A nanobody against holo-[acyl-carrier-protein] synthase

We begin with a nanobody modelled against holo-[acyl-carrier-protein] synthase from Planctomycetota. Every structure and outcome we discuss is a computer prediction of binding, with nothing measured at the bench.

The target sequence: MSEIIGVGAEITECLRVARMIDRYGEQFVDRVFTKEEVRFCRDRKFPSRHFAAHWAAKQAVLRALGLSWGRGINWRDMEIRSNGSGGWTVALRGAVRDHVEQIGATRILVAMAHCRTYATGYATALGARSNDD

The starting nanobody, numbered sequentially along the chain: QVQLVESGGALVQPGGSLRLSCAASGFDIRIAIVRWYRQAPGKEREWVAGMMFMMDMISYEDSVKGRFTISRDDARNTVYLQMNSLKPEDTAVYYCNVWSDGEYWGQGTQVTVSS

A model of the two together, with the target as the first chain:
Amino acid sequence: MSEIIGVGAEITECLRVARMIDRYGEQFVDRVFTKEEVRFCRDRKFPSRHFAAHWAAKQAVLRALGLSWGRGINWRDMEIRSNGSGGWTVALRGAVRDHVEQIGATRILVAMAHCRTYATGYATALGARSNDD
Amino acid sequence: QVQLVESGGALVQPGGSLRLSCAASGFDIRIAIVRWYRQAPGKEREWVAGMMFMMDMISYEDSVKGRFTISRDDARNTVYLQMNSLKPEDTAVYYCNVWSDGEYWGQGTQVTVSS
Repeated sequence: MSEIIGVGAEITECLRVARMIDRYGEQFVDRVFTKEEVRFCRDRKFPSRHFAAHWAAKQAVLRALGLSWGRGINWRDMEIRSNGSGGWTVALRGAVRDHVEQIGATRILVAMAHCRTYATGYATALGARSNDD
Repeated sequence: QVQLVESGGALVQPGGSLRLSCAASGFDIRIAIVRWYRQAPGKEREWVAGMMFMMDMISYEDSVKGRFTISRDDARNTVYLQMNSLKPEDTAVYYCNVWSDGEYWGQGTQVTVSS
């Protein structure tokens, strides 16, 4: 039986992300996204919408874990991956992975969506903790 | 090579103000995440404020919100922490932290709030 440790959601404007990509190019993109995420997003018809969705998903993951982007989080330590069935997973490393282990989270569920104007991300952190100590 | 030099720490009275500076070289602060931390004697280092310039995102620790303001001077590649309404509990060594293609720390600057 899984226990919900946390839930997070985020909405962002696609245009905000598009402006950052336009202004800063690879300096922005390579700070926030992994190579695999960049390749995936750039293969899409509207890359900025997909970048915005990945951004929102990463924020949602942080919220579900009770973490803040401003507390030494490396954004590339979260990698959003397609599972090949229209769903998404997140791979974690570094400080984010250490935190996940500390809080006893065993699974993180990720969803995201976008339209022309907005992108949203949703995450649920699940644990198998049976002890309420 | 990335270098961070904090300055501006001093002894001030409660209710006073200080402005800390973090002068950076070896990278462009406009493409980095910049953070301020502080460490009081015998305590763990704690996060104070953060800025991600590219996304115009600023965040503060609750106890300093409304009193501290983070800002920048792009021409000087420098980040500031304006500290107003200082309290004795703000006494600490303040550190600048930068994340770009790695994580870097300054040497710290001492702030003491005492009568």

The nanobody sits across a helical surface and a neighbouring loop. In CDR1, Ile31 packs against the target's Tyr24 and Gln27, and Ile33 against its Trp69. In CDR2, Met52, Met54, Met55 and Met57 cover the target's aromatic Tyr24, Phe28, Trp55 and Trp69. The binder's Arg35 and framework Trp47 hydrogen-bond to the backbone of the target loop, while CDR3 brings Trp99 and Ser100 to the target's Arg31. Each trial mutates the best design so far, which we call the template.

1. We change serine 100 to asparagine, and the prediction is essentially unchanged. Serine's backbone hydrogen-bonds to the target's Arg31, and asparagine also bonds to that residue. Trading one small polar residue for another seems to add little, so serine stays.

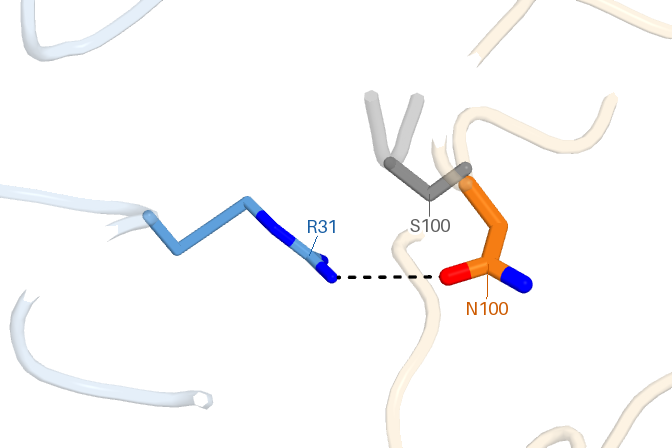
Serine 100 to asparagine beside the target's Arg31, with the old side chain in gray, the new one in orange and target residues in blue. Each close-up shows one of several predicted models, with close polar atoms joined by dashes; the text goes by what most predictions agree on, which may be fewer bonds.

2. Serine 59 to isoleucine, in CDR2, ranks lower. Serine rests against the target's Trp69, whereas isoleucine has no reliable placement in the model. A larger, branched side chain may crowd the ring, but we have no contacts to confirm that.

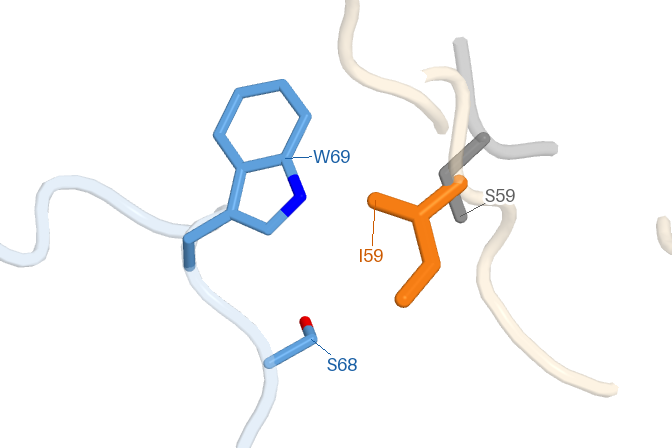
Serine 59 to isoleucine, with the target's Ser68 and Trp69.

3. Serine 100 to leucine is predicted to boost binding. The backbone hydrogen bond to the target's Arg31 survives, and leucine now packs against that residue too. Arginine has a hydrocarbon stem beneath its charged tip, which plausibly suits a nonpolar neighbour. Leu100 enters the template.

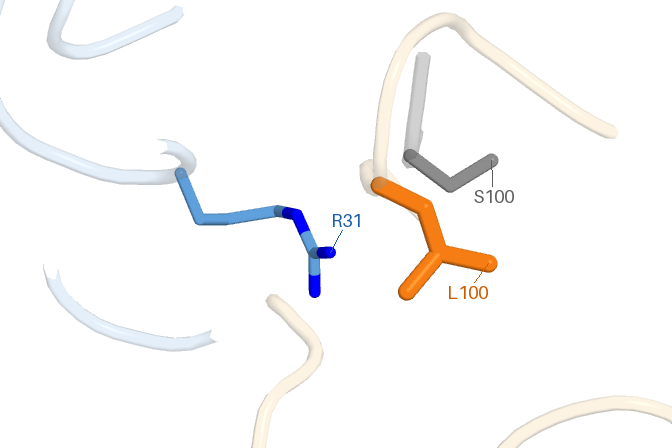
Serine 100 to leucine, with the target's Arg31.

4. With methionine 57 to tyrosine, the modelled interface deteriorates. Methionine lies against the target's Trp55 and Trp69, while the position of tyrosine is uncertain. Perhaps a flexible chain fits against these two rings more easily than a rigid ring does.

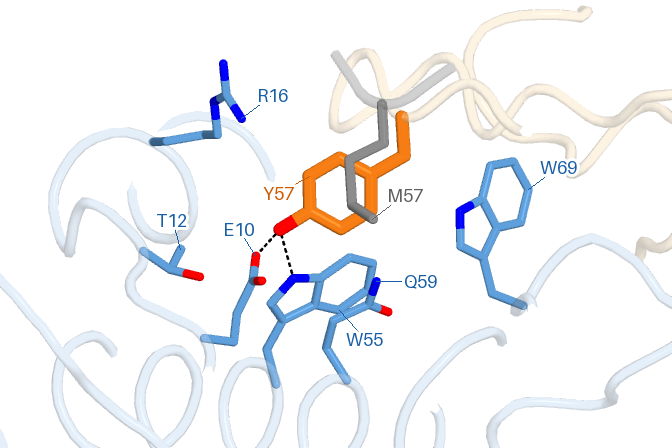
Methionine 57 to tyrosine, with target residues including Arg16, Trp55 and Trp69.

5. Leucine 100 to arginine comes out behind in the prediction. Leucine offers packing and a backbone hydrogen bond to the target's Arg31, and the model cannot settle on a pose for its replacement. Repulsion between two positive charges is a reasonable guess.

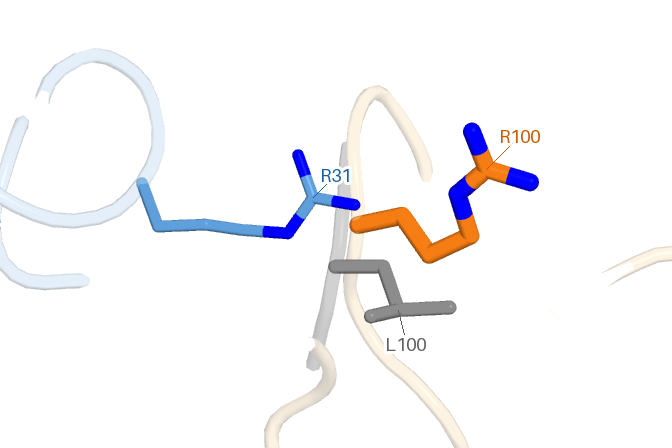
Leucine 100 to arginine, with the target's Arg31.

6. Arginine 35 to serine is predicted to destabilize the complex severely. In the template, this CDR1 arginine hydrogen-bonds to the backbone of the target's Ile73. We get no trustworthy pose with serine, which is probably too short to reach the loop.

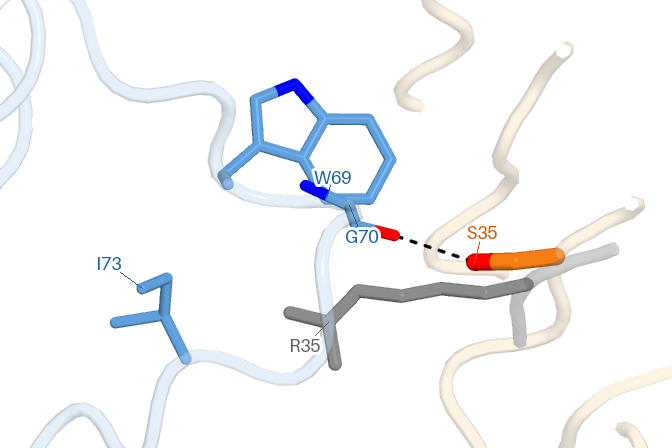
Arginine 35 to serine, with the target's Trp69, Gly70 and Ile73.

7. Tryptophan 99 to glutamine ranks far higher. Tryptophan packs against the target's Arg31 and Asn74. Glutamine gives up the first contact, keeps the second and adds a hydrogen bond to Asn74. Amides can both donate and accept such bonds, so this polar spot seems better served by one than by a bulky ring. We carry Gln99 forward.

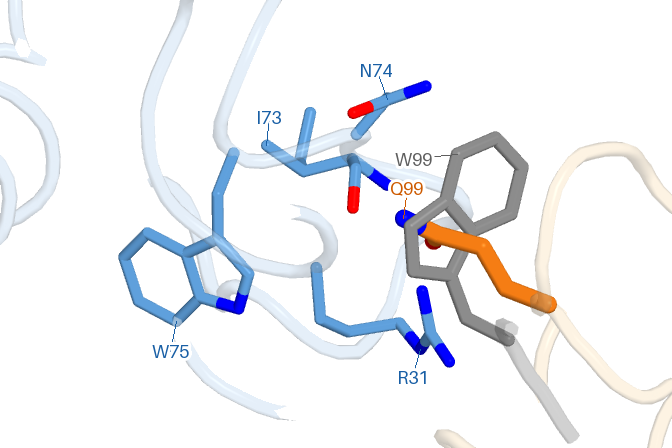
Tryptophan 99 to glutamine, with the target's Arg31, Ile73, Asn74 and Trp75.

8. Methionine 54 to serine is predicted to diminish binding sharply. Methionine touches the target's Tyr24, Phe28 and Arg31, but serine reaches only Tyr24. The binder's Ile31 also loses its backbone hydrogen bond to the target's Arg31. Shortening this side chain apparently uncovers a nonpolar patch and loosens the contacts nearby.

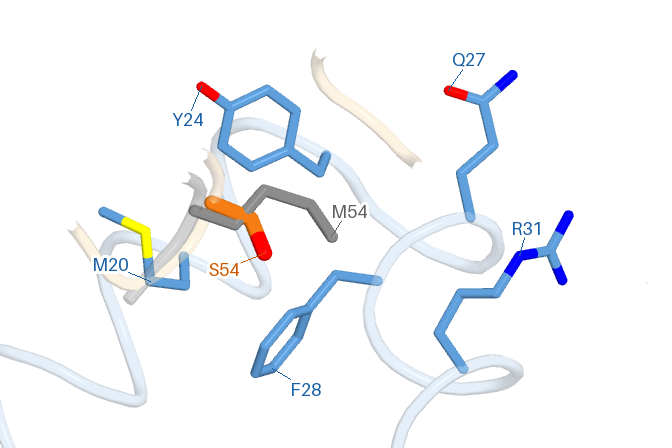
Methionine 54 to serine, with target residues including Tyr24, Phe28 and Arg31.

9. Isoleucine 31 to arginine ranks lower. The new side chain still packs on the target's Tyr24 and Gln27, the backbone bond remains, and a hydrogen bond to Gln27 appears. Elsewhere, the binder's Met52 gains contact with the target's Phe28, while its Arg35 stops packing on Gly70. These contacts do not clearly explain the decline, though a positive charge near the target's own Arg31 may be costly.

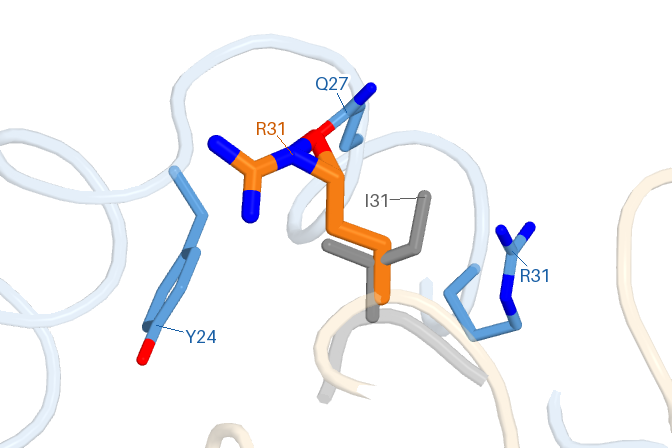
Isoleucine 31 to arginine, with the target's Tyr24, Gln27 and Arg31.

10. We pair methionine 54 to phenylalanine with leucine 100 to threonine, and the modelled interface deteriorates. Phenylalanine keeps methionine's partners and adds the target's Val32, and the binder's Asp56 gains a salt bridge to the target's Arg16. Threonine, however, only grazes the target's Arg31, losing the backbone hydrogen bond. That loss may outweigh the gains, but we cannot separate the two mutations.

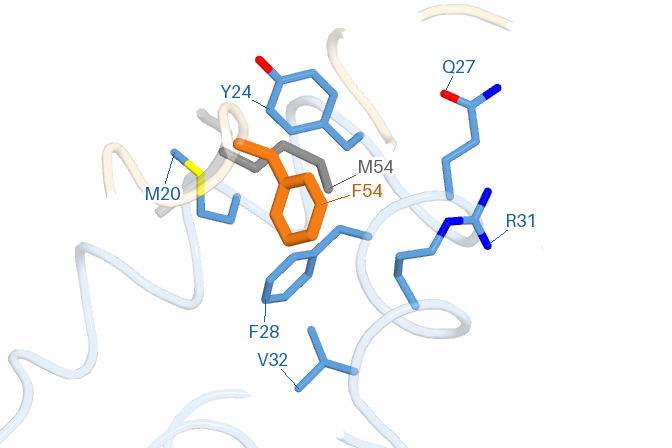
Methionine 54 to phenylalanine, with target residues including Tyr24, Phe28, Arg31 and Val32.

11. Together, methionine 51 to leucine and methionine 55 to glutamine come out far behind in the prediction. Position 51 hardly meets the target's Trp69 either way. Met55 packs on the target's Arg16, Phe28 and Trp55 and bonds to Arg16 through its backbone, whereas glutamine holds no lasting contact. The binder's Met54 and Met57 also lose packing, although its Phe53 and Asp56 gain contacts. Position 55 is the likelier cause, but it is not tested alone.

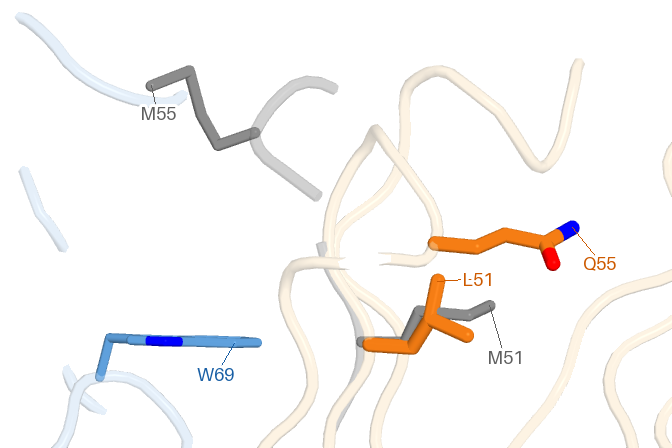
Methionine 55 to glutamine and methionine 51 to leucine, with the target's Trp69 and the old binder superimposed on the new pose.

12. Isoleucine 31 to valine with methionine 52 to phenylalanine is predicted to stabilize the complex. Valine preserves isoleucine's contacts. Phenylalanine keeps methionine's partners, the target's Trp55 and Trp69, and extends to its Arg31, Val32 and Trp75. The ring plausibly fills this largely hydrophobic hollow better, though the gain belongs to the pair. Both mutations join the template.

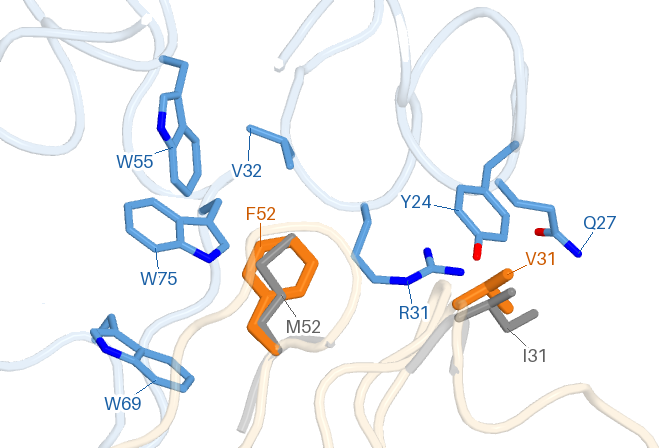
Methionine 52 to phenylalanine and isoleucine 31 to valine, with target residues including Tyr24, Val32, Trp55, Trp69 and Trp75.

13. Phenylalanine 52 to glutamine is predicted to diminish binding. Glutamine stays against the target's Trp69 and Trp75 and hydrogen-bonds to the latter, but lets go of Arg31, Val32 and Trp55. The binder's Val31 also leaves the target's Tyr24, while its Met54 picks up Gln27. Here a hydrogen bond seems a poor exchange for broad nonpolar packing.

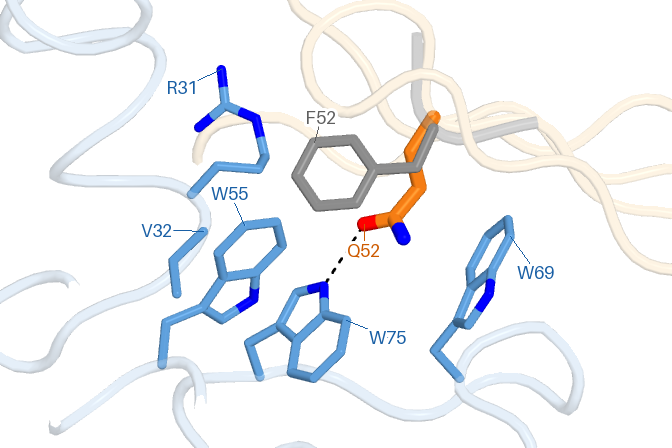
Phenylalanine 52 to glutamine, with the target's Arg31, Val32, Trp55, Trp69 and Trp75.

14. Leucine 100 to glutamate ranks lower. Glutamate keeps the backbone hydrogen bond and replaces leucine's packing with a salt bridge to the target's Arg31. Opposite charges attract, but pairing them means shedding water. Since both charges fare worse than leucine here, nonpolar contact appears to matter more.

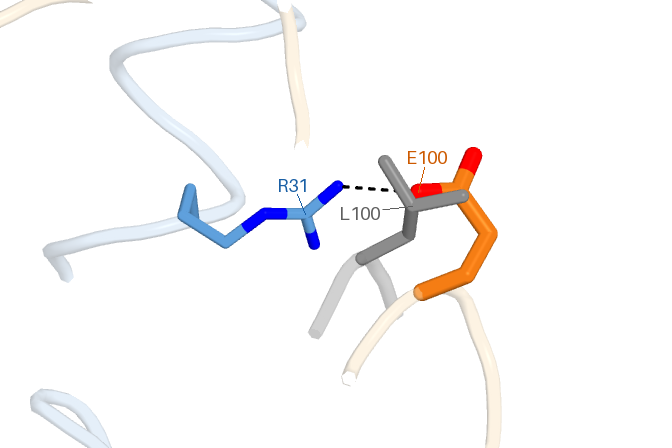
Leucine 100 to glutamate, with the target's Arg31.

15. With valine 31 to glutamine, the design comes out behind in the prediction. Glutamine retains the backbone bond and the contact with the target's Gln27, but loses Tyr24, and extra packing by the binder's Phe52, Met54 and Met55 does not compensate. Taken with the arginine result, this suggests that long polar side chains suit the site less than compact nonpolar ones.

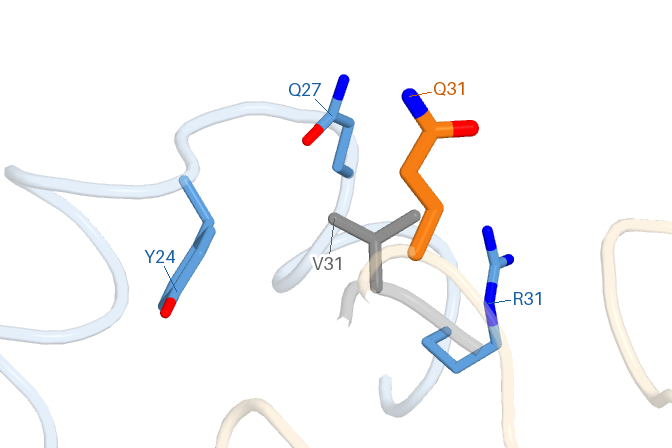
Valine 31 to glutamine, with the target's Tyr24, Gln27 and Arg31.

16. Aspartate 56 to glutamine leaves the ranking about where it is. Both residues merely brush the target's Arg16, so removing the charge probably has little to disturb. The template keeps aspartate.

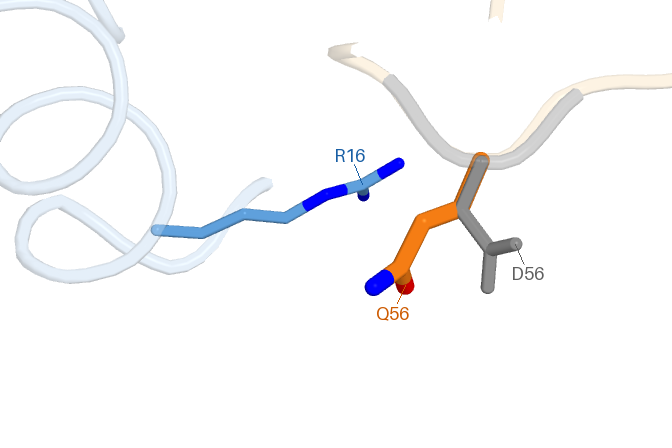
Aspartate 56 to glutamine, with the target's Arg16.

17. Glycine 50 to isoleucine is predicted to destabilize the complex greatly. Glycine scarcely reaches the target's Trp69, whereas isoleucine packs on Trp69 and Gly70, and the binder's Leu100 gains a backbone bond to the target's Arg76. But the binder's Arg35 loses its hydrogen bonds to the backbone of Trp69 and Gly70. The added bulk seems to take space that the arginine needs.

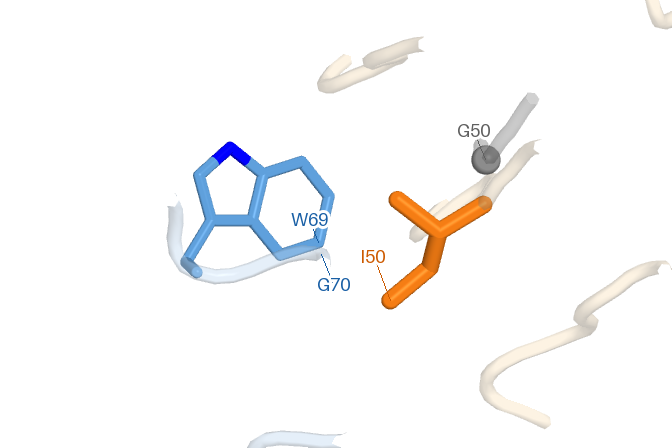
Glycine 50 to isoleucine, with the target's Trp69 and Gly70.

The best design is therefore the template from trial 12, carrying Val31, Phe52, Gln99 and Leu100. It ranks far higher than the start, and its interface is predicted with confidence.

Its sequence: QVQLVESGGALVQPGGSLRLSCAASGFDIRVAIVRWYRQAPGKEREWVAGMFFMMDMISYEDSVKGRFTISRDDARNTVYLQMNSLKPEDTAVYYCNVQLDGEYWGQGTQVTVSS

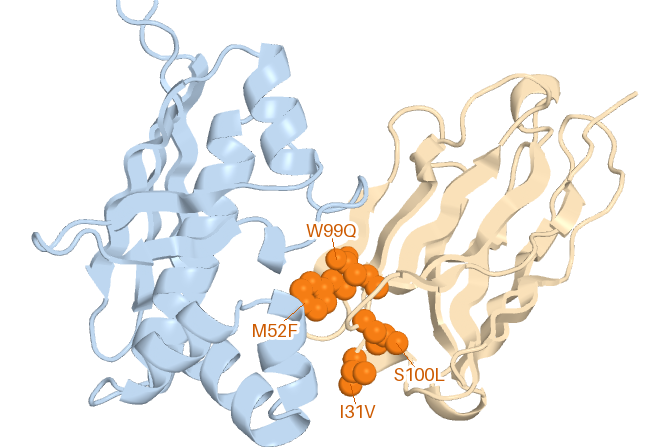
The final complex, with the target in pale blue, the binder in pale orange and side chains that differ from the start as orange spheres.

So what does this target want? The predictions favor nonpolar cover for its aromatic patch: binder Phe52 among the tryptophans, methionines at 54, 57 and probably 55, and valine or isoleucine at 31. For the target loop, they favor Arg35 bonding to the backbone alongside Trp47, with glycine at 50 leaving room and a small residue at 59. In CDR3, they favor an amide at 99 facing the target's Asn74 and leucine at 100 against its Arg31.

They argue against shortening side chains 35 or 54, adding bulk at 50, 57 or 59, and placing polar residues at 31 or 52 or charges at 100. On this surface, a new hydrogen bond or salt bridge is not expected to help when it costs good nonpolar packing.